A nanobody against an S4 RNA-binding domain protein

How do you grip a surface that mixes greasy side chains with glutamates and exposed loop backbone? A binder must cover the hydrophobic parts without leaving polar groups buried and unpaired. That was the problem posed by this site on the S4 RNA-binding domain protein of Desulfolithobacter dissulfuricans. All structures and binding outcomes here were computed, and none was measured.

Target sequence: MEKCEQMEIREGYIELYKILKLQNLVASGGEAKYVISEGMVLVNGSVETRKRKKIVPGDRVEFAGHLIMVTPGWSAT

Starting nanobody: QVQLQESGGGLVQAGGSLRLSCAASGSIAGATLMTWYRQAPGKQREWVATMKRDGSINYASSVEGRFTLSRDNAKNTVYLQMNSLKPEDTAVYYCNLLLSAKFYWGQGTQVTVSS

The predicted pose of the binder on its target:
């Protein structure tokens, strides 16, 4: 997995399927839930099939060659 | 139901070029993702390149600058242009579509790069 992108969230978590939608890796929530249920999505290196899995800052999501790092949305530097 | 057929594989010397084709039996215009994977004997399947619906393309670092992913919606075909081939590129190459909330896979085409 070669492409690493950061995704900021302002809440304490985001559901897994919403990450795929926001990253334009799926066309709909239904498509997101499908690819997760098929075992094609990794969270922190392990297959995750729970479509509404709560993803928190520090988690990594991988799908279709994309690695998404979830980060806090306060833009702290 | 969409069926995919890869072609264009073969034997080539290091430094050579091949163009892989993935012909679909139906329209690919609505595909969410068009992806190539490869698998060498005894190794795990490796992601090669993905095109998103908006046309943006991402490549694995091992192939970036050498491979070009493209599509021709009129021919319902996805292409992988492979230049500057290396022995390490030897694998069976599979095309994959995410289309209408389903995955479609081809049967694979063998690419062998001799030194």
């Amino acid at each position: 997995m070669e492409k690493c992108e950061q995704m900021e969230i302002r809440e304490g978590y985001i559901e897994l399927y919403k990450i795929l939608k926001l990253q334009n890796l799926v066309a709909s929530g239904g498509e997101a839930k499908y690819v997760i249920s098929e075992g094609m999505v990794l969270v922190n290196g392990s297959v995750e099939t729970r479509k509404r899995k709560k993803i928190v800052p520090g988690d990594r999501v991988e799908f279709a060659g994309h690695l998404i790092m979830v980060t806090p949305g306060w833009s702290a530097t | 139901q969409v069926q995919l057929q890869e072609s264009g594989g073969g034997l080539v010397q290091a430094g050579g070029s091949l163009r892989l084709s993935c012909a679909a039996s139906g329209s690919i215009a609505g595909a969410t993702l068009m992806t190539w994977y490869r698998q060498a004997p005894g190794k795990q399947r490796e992601w090669v390149a993905t095109m998103k619906r908006d046309g943006s393309i991402n490549y694995a670092s091992s192939v970036e600058g050498r491979f070009t992913l493209s599509r021709d919606n009129a021919k319902n075909t996805v292409y992988l242009q492979m230049n500057s081939l290396k022995p390490e590129d030897t694998a069976v190459y599979y095309c994959n579509l995410l289309l209408s909330a389903k995955f479609y896979w081809g049967q694979g085409t063998q690419v062998t790069v001799s030194s």

Numbering runs sequentially along each chain, rather than by an antibody scheme. Every substitution was made in the nanobody and compared with the parent sequence, meaning the best design up to that point.

Trial 1. T32G+A101P changed two neighbors of the target's helical E31. In CDR1, T32 had hydrogen-bonded to it and packed against both it and the target's V26, while A101 in CDR3 had touched it and offered a backbone hydrogen bond. The pair left a much weaker predicted binder, with no reliable docking arrangement. Glycine has no hydroxyl and proline no backbone NH, so E31 may have lost two partners at once.

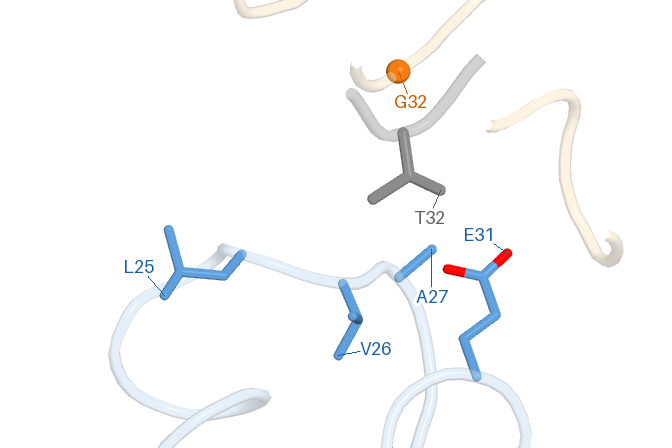
T32G beside target L25, V26, A27 and E31, with the old side chain gray, the new one orange and the target's residues blue. Here and below, any dashes link polar atoms that lie close in one sampled model; the discussion ignores those that don't recur across predictions.

Trial 2. L33Y replaced a CDR1 leucine that rested on the target's L25 and F63. Grafting it onto the parent sequence greatly loosened the predicted grip, and the complex could not be modelled with confidence. Tyrosine was probably too large or too polar for this hydrophobic spot.

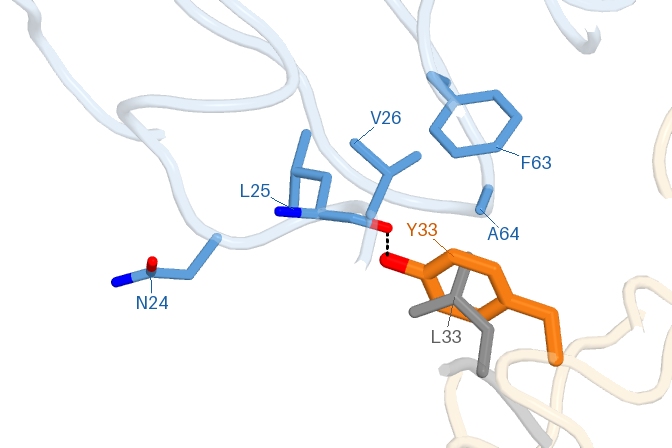
L33Y with target N24, L25, V26, F63 and A64.

Trial 3. L98V+L99Y altered adjacent CDR3 leucines. L98 had lain against the target's E31, Y34 and V35, whereas L99 only grazed E31. The result was far weaker predicted binding, without a dependable pose. Valine may have fallen short of the helix, though the bulky tyrosine could also have been responsible.

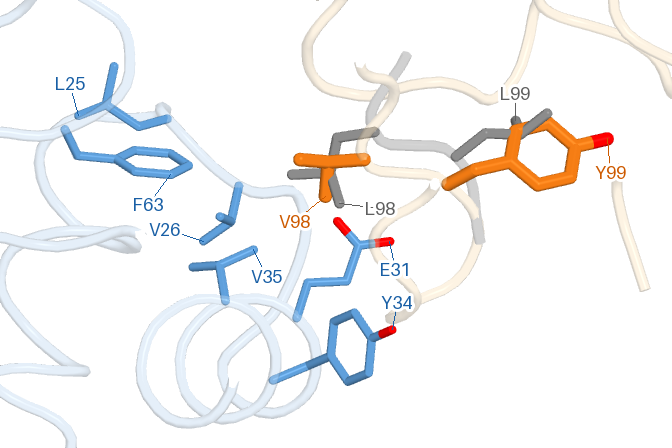
L98V+L99Y near target L25, V26, E31, Y34, V35 and F63.

Trial 4. T32N+A101G returned to the two residues holding the target's E31. Their effect on computed binding was to weaken it sharply, and no convincing complex emerged. Asparagine may have misplaced its polar group, or glycine may have made CDR3 too flexible.

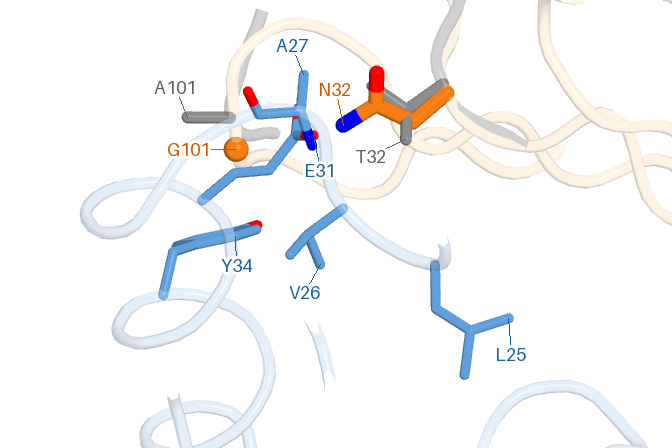
T32N+A101G, overlaid on the parent's pose, with target L25, V26, A27, E31 and Y34.

Trial 5. I57T+F103M paired a CDR2 residue lacking steady target contact with a CDR3 ring that spanned the target's Y34, V35, E38, M40 and F63. Against the parent sequence, the computed outcome was positive for binding, and both were carried forward. M103 kept the backbone hydrogen bond to Y34 and packed on Y34, M40 and F63, but missed V35 and E38. T57 made no lasting contact, and the binder's K52 lost its packing on target H66. These contacts did not explain the gain.

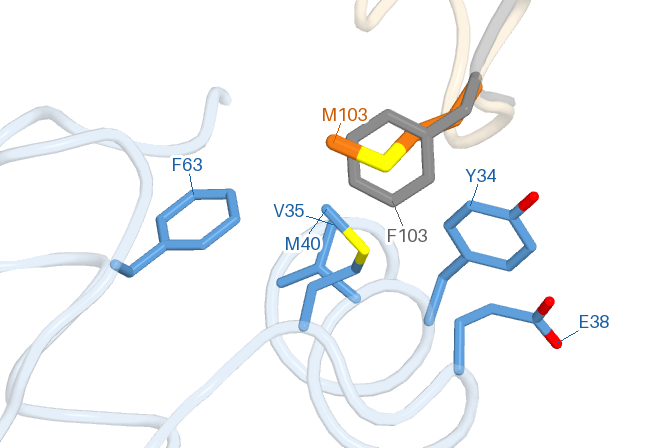
F103M among target Y34, V35, E38, M40 and F63.

Trial 6. M103F put the ring back where methionine had touched the target's Y34, M40 and F63. Once it was introduced, the nanobody became a tighter predicted binder and the new parent sequence. F103 regained V35 and E38, suggesting that a flat ring covered this patch better. The binder's N58 switched its hydrogen bond from target H66 to the G65 backbone, and its S61 gained a backbone hydrogen bond to target E2. Only I57T now differed from the start, so that substitution evidently helped, perhaps by influencing the shape of CDR2.

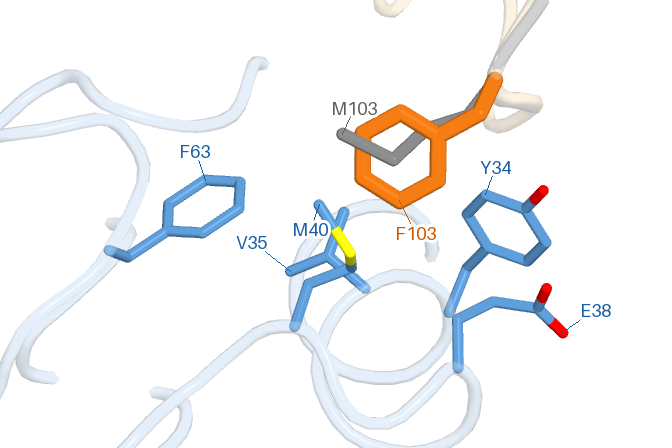
M103F among target Y34, V35, E38, M40 and F63.

Trial 7. T50D+S100D added two acids. In CDR2, T50 had hydrogen-bonded to the backbone of the target's A64, while S100 in CDR3 merely brushed target E31. This left a weaker predicted binder. D50 traded A64 for packing and a hydrogen bond with target H66, and D100 stayed peripheral. The binder also lost its new N58 and S61 hydrogen bonds and the contact of F103 with target E38. Aspartate cannot ordinarily donate to a backbone carbonyl, and repulsion between D100 and E31 may have added to the cost.

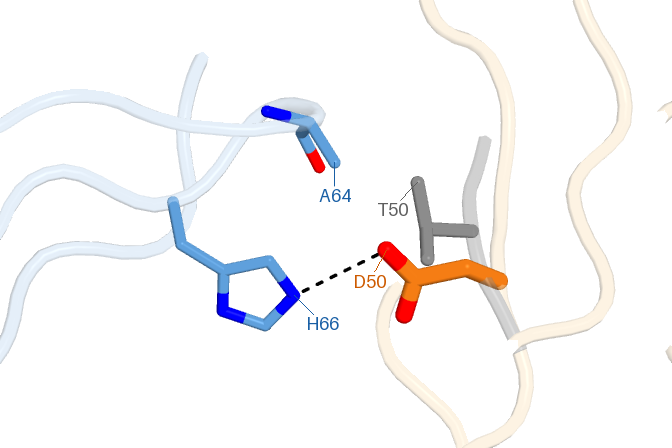
T50D beside target A64 and H66.

Trial 8. T50Q changed only the threonine bonded to the target's A64 backbone. Adding it to the parent sequence severely loosened the predicted grip and gave no trustworthy pose. Glutamine can donate hydrogen bonds, but it was probably too long for the gap.

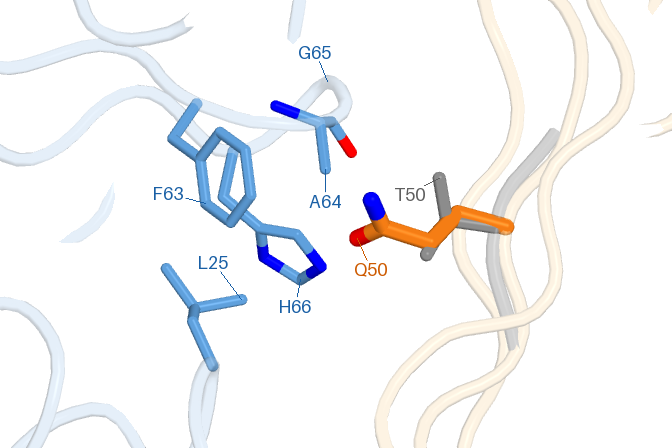
T50Q, overlaid on the parent's pose, with target L25, F63, A64, G65 and H66.

Trial 9. L99V+S100R changed two CDR3 residues at the fringe of the target's E31. Together they produced weaker predicted binding. Both new side chains remained marginal, with no salt bridge from arginine, and the binder's N58 lost its hydrogen bond to target G65. A change in loop shape was possible, but the local contacts offered no explanation.

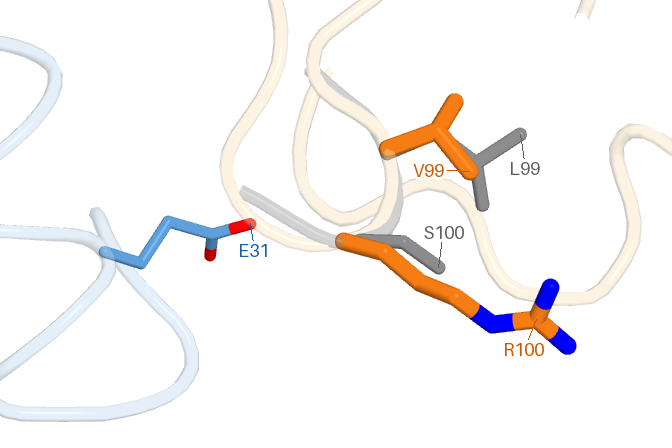
L99V+S100R near target E31.

Trial 10. T50V+K102F replaced the binder's link to the target's A64 backbone and a CDR3 lysine leaning on target Y34. They weakened modelled binding greatly, leaving the docking uncertain. Valine has threonine's shape without its hydroxyl, so a lost hydrogen bond was plausible, although K102F could not be cleared of blame.

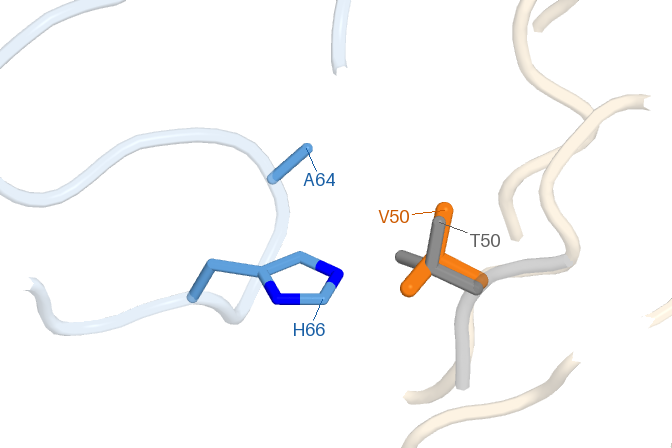
T50V beside target A64 and H66.

Trial 11. T32S+A101N again changed the pair around the target's E31, where T32 also touched target V26. Compared with the parent sequence, the computed outcome favored binding, and both were kept. S32 retained the E31 hydrogen bond and V26 packing, stopped packing on E31, and added a hydrogen bond to the target's A27 backbone. N101 made the same contacts as alanine. Shedding a methyl may have let the hydroxyl reach A27, but neither substitution was tested alone.

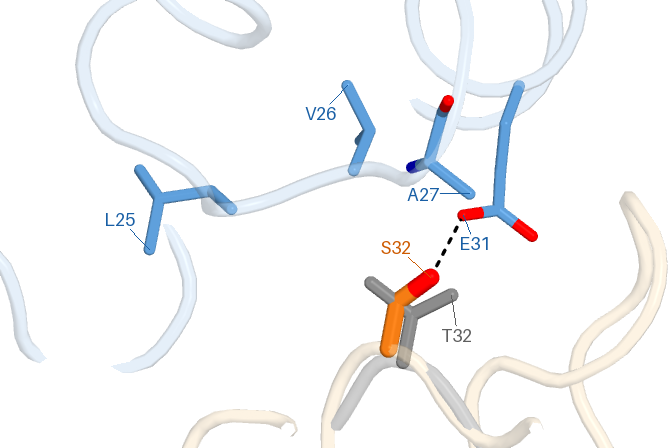
T32S with target L25, V26, A27 and E31.

Trial 12. S100R revisited, by itself, the serine that skimmed the target's E31. The nanobody became neither a tighter nor a weaker predicted binder, so the parent sequence stayed. R100 gained a hydrogen bond to E31 through its backbone, while the binder's K102 lost contact with target Y34, perhaps an even trade. This pointed toward L99V as the liability in trial 9, although the parent had since changed.

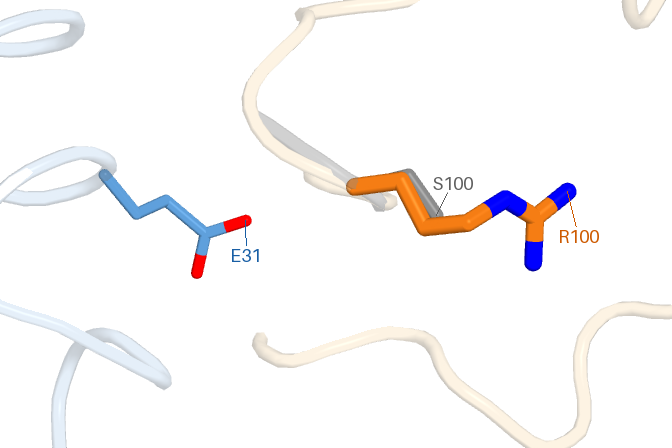
S100R near target E31.

Trial 13. M34A shortened a CDR1 methionine that had no consistent contact with the target. It left an about equally good predicted binder and was not adopted. Alanine made no steady contact either, suggesting that this side chain contributed little to the interface.

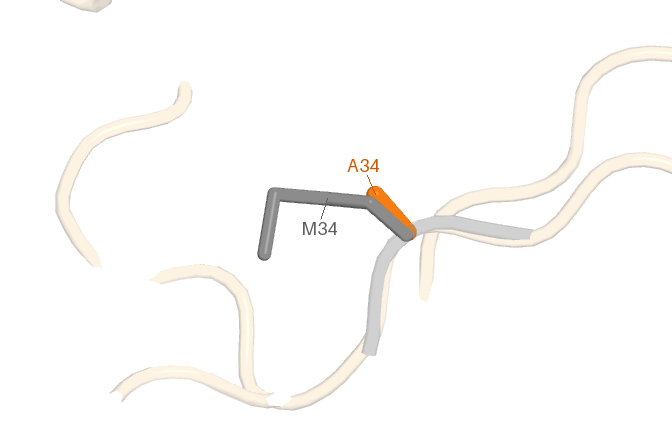
M34A, with no target residue close enough to be drawn.

Trial 14. N58Y+F103Y introduced two tyrosines. N58 had hydrogen-bonded to the target's G65 backbone and packed on its H66, while F103 covered the patch around target Y34 and F63. On the parent sequence, the pair loosened the predicted grip drastically, and no credible pose remained. Y58 may have crowded the target loop, or Y103 may have pushed a hydroxyl into hydrophobic surroundings.

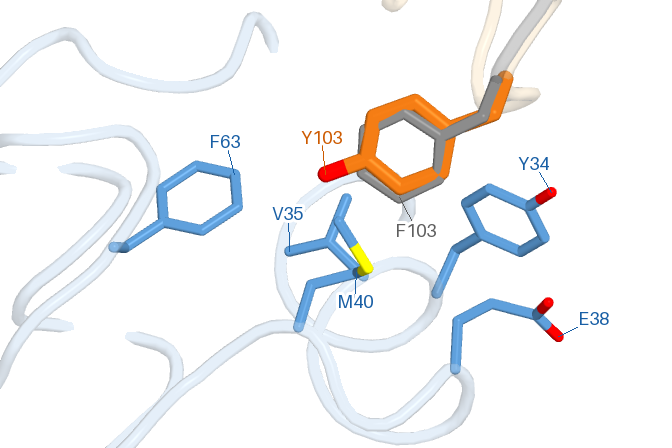
F103Y among target Y34, V35, E38, M40 and F63.

Trial 15. K52R+K102R swapped two lysines, one in CDR2 bonded to the target's Q23 backbone and the other resting on target Y34. This produced much weaker predicted binding, with no well-defined complex. Charge was preserved, so arginine's size or hydrogen-bond geometry was the likelier problem, at either position or both.

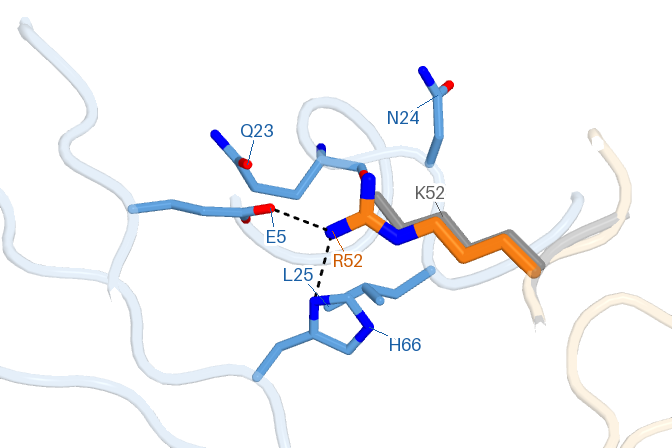
K52R with target E5, Q23, N24, L25 and H66.

Trial 16. L99R+N101Y replaced a leucine at the edge of the target's E31 and an asparagine that packed against E31 and bonded to it through the backbone. They weakened computed binding substantially. Y101 nevertheless kept those contacts, touched target G30 and hydrogen-bonded to target S28. R99 remained peripheral, and the binder's K102 lost target Y34. The contacts hardly accounted for so large a drop, but every variant that replaced L99 fared worse, hinting that it supported CDR3.

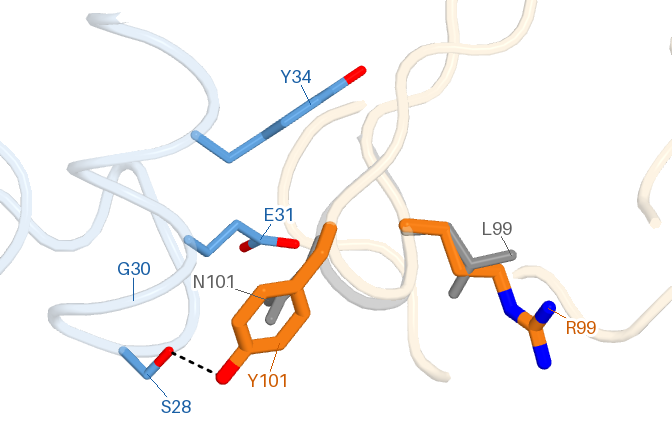
N101Y+L99R near target S28, G30, E31 and Y34.

The best design came from trial 11 and carried T32S+I57T+A101N. It was predicted to bind far better than the start, with a confidently modelled interface.

Final nanobody: QVQLQESGGGLVQAGGSLRLSCAASGSIAGASLMTWYRQAPGKQREWVATMKRDGSTNYASSVEGRFTLSRDNAKNTVYLQMNSLKPEDTAVYYCNLLLSNKFYWGQGTQVTVSS

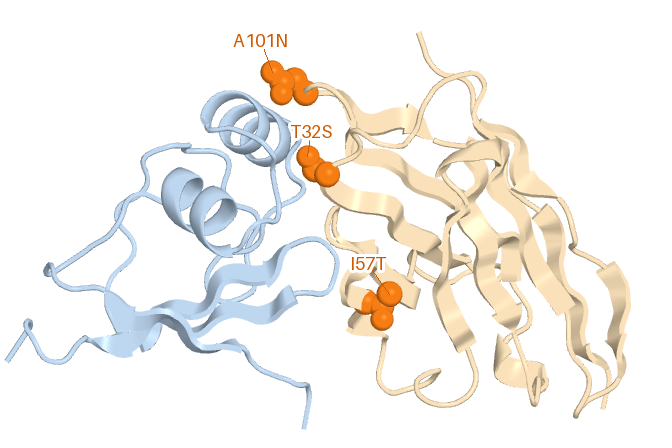
The final complex, with the target pale blue, the binder pale orange and side chains that differ from the start as orange spheres.

For this target, the predictions favor a closely fitted hydrophobic center. Binder L33 covers target L25 and F63, L98 lies along the helix at target Y34 and V35, and F103 spans the patch from target Y34 to F63. Phenylalanine did better there than methionine.

Around that center, they favor precisely placed hydrogen bonds. A small hydroxyl at binder position 32 reaches target E31 and A27, and the backbone at 101 also holds E31. Binder W47, T50, K52 and N58 engage exposed target backbone at A64, G65 and Q23. Threonine is preferred to isoleucine at binder position 57 despite making no steady contact, while M34A and S100R are tolerated without benefit.

The clearest changes to avoid are tyrosine at binder position 33 and glutamine at 50. Evidence from paired substitutions also cautions against losing the hydroxyls at 32 and 50, putting proline or glycine at 101, or replacing L98, L99, K52, N58 or K102. Extra bulk and extra contacts were no guarantee of better predicted binding.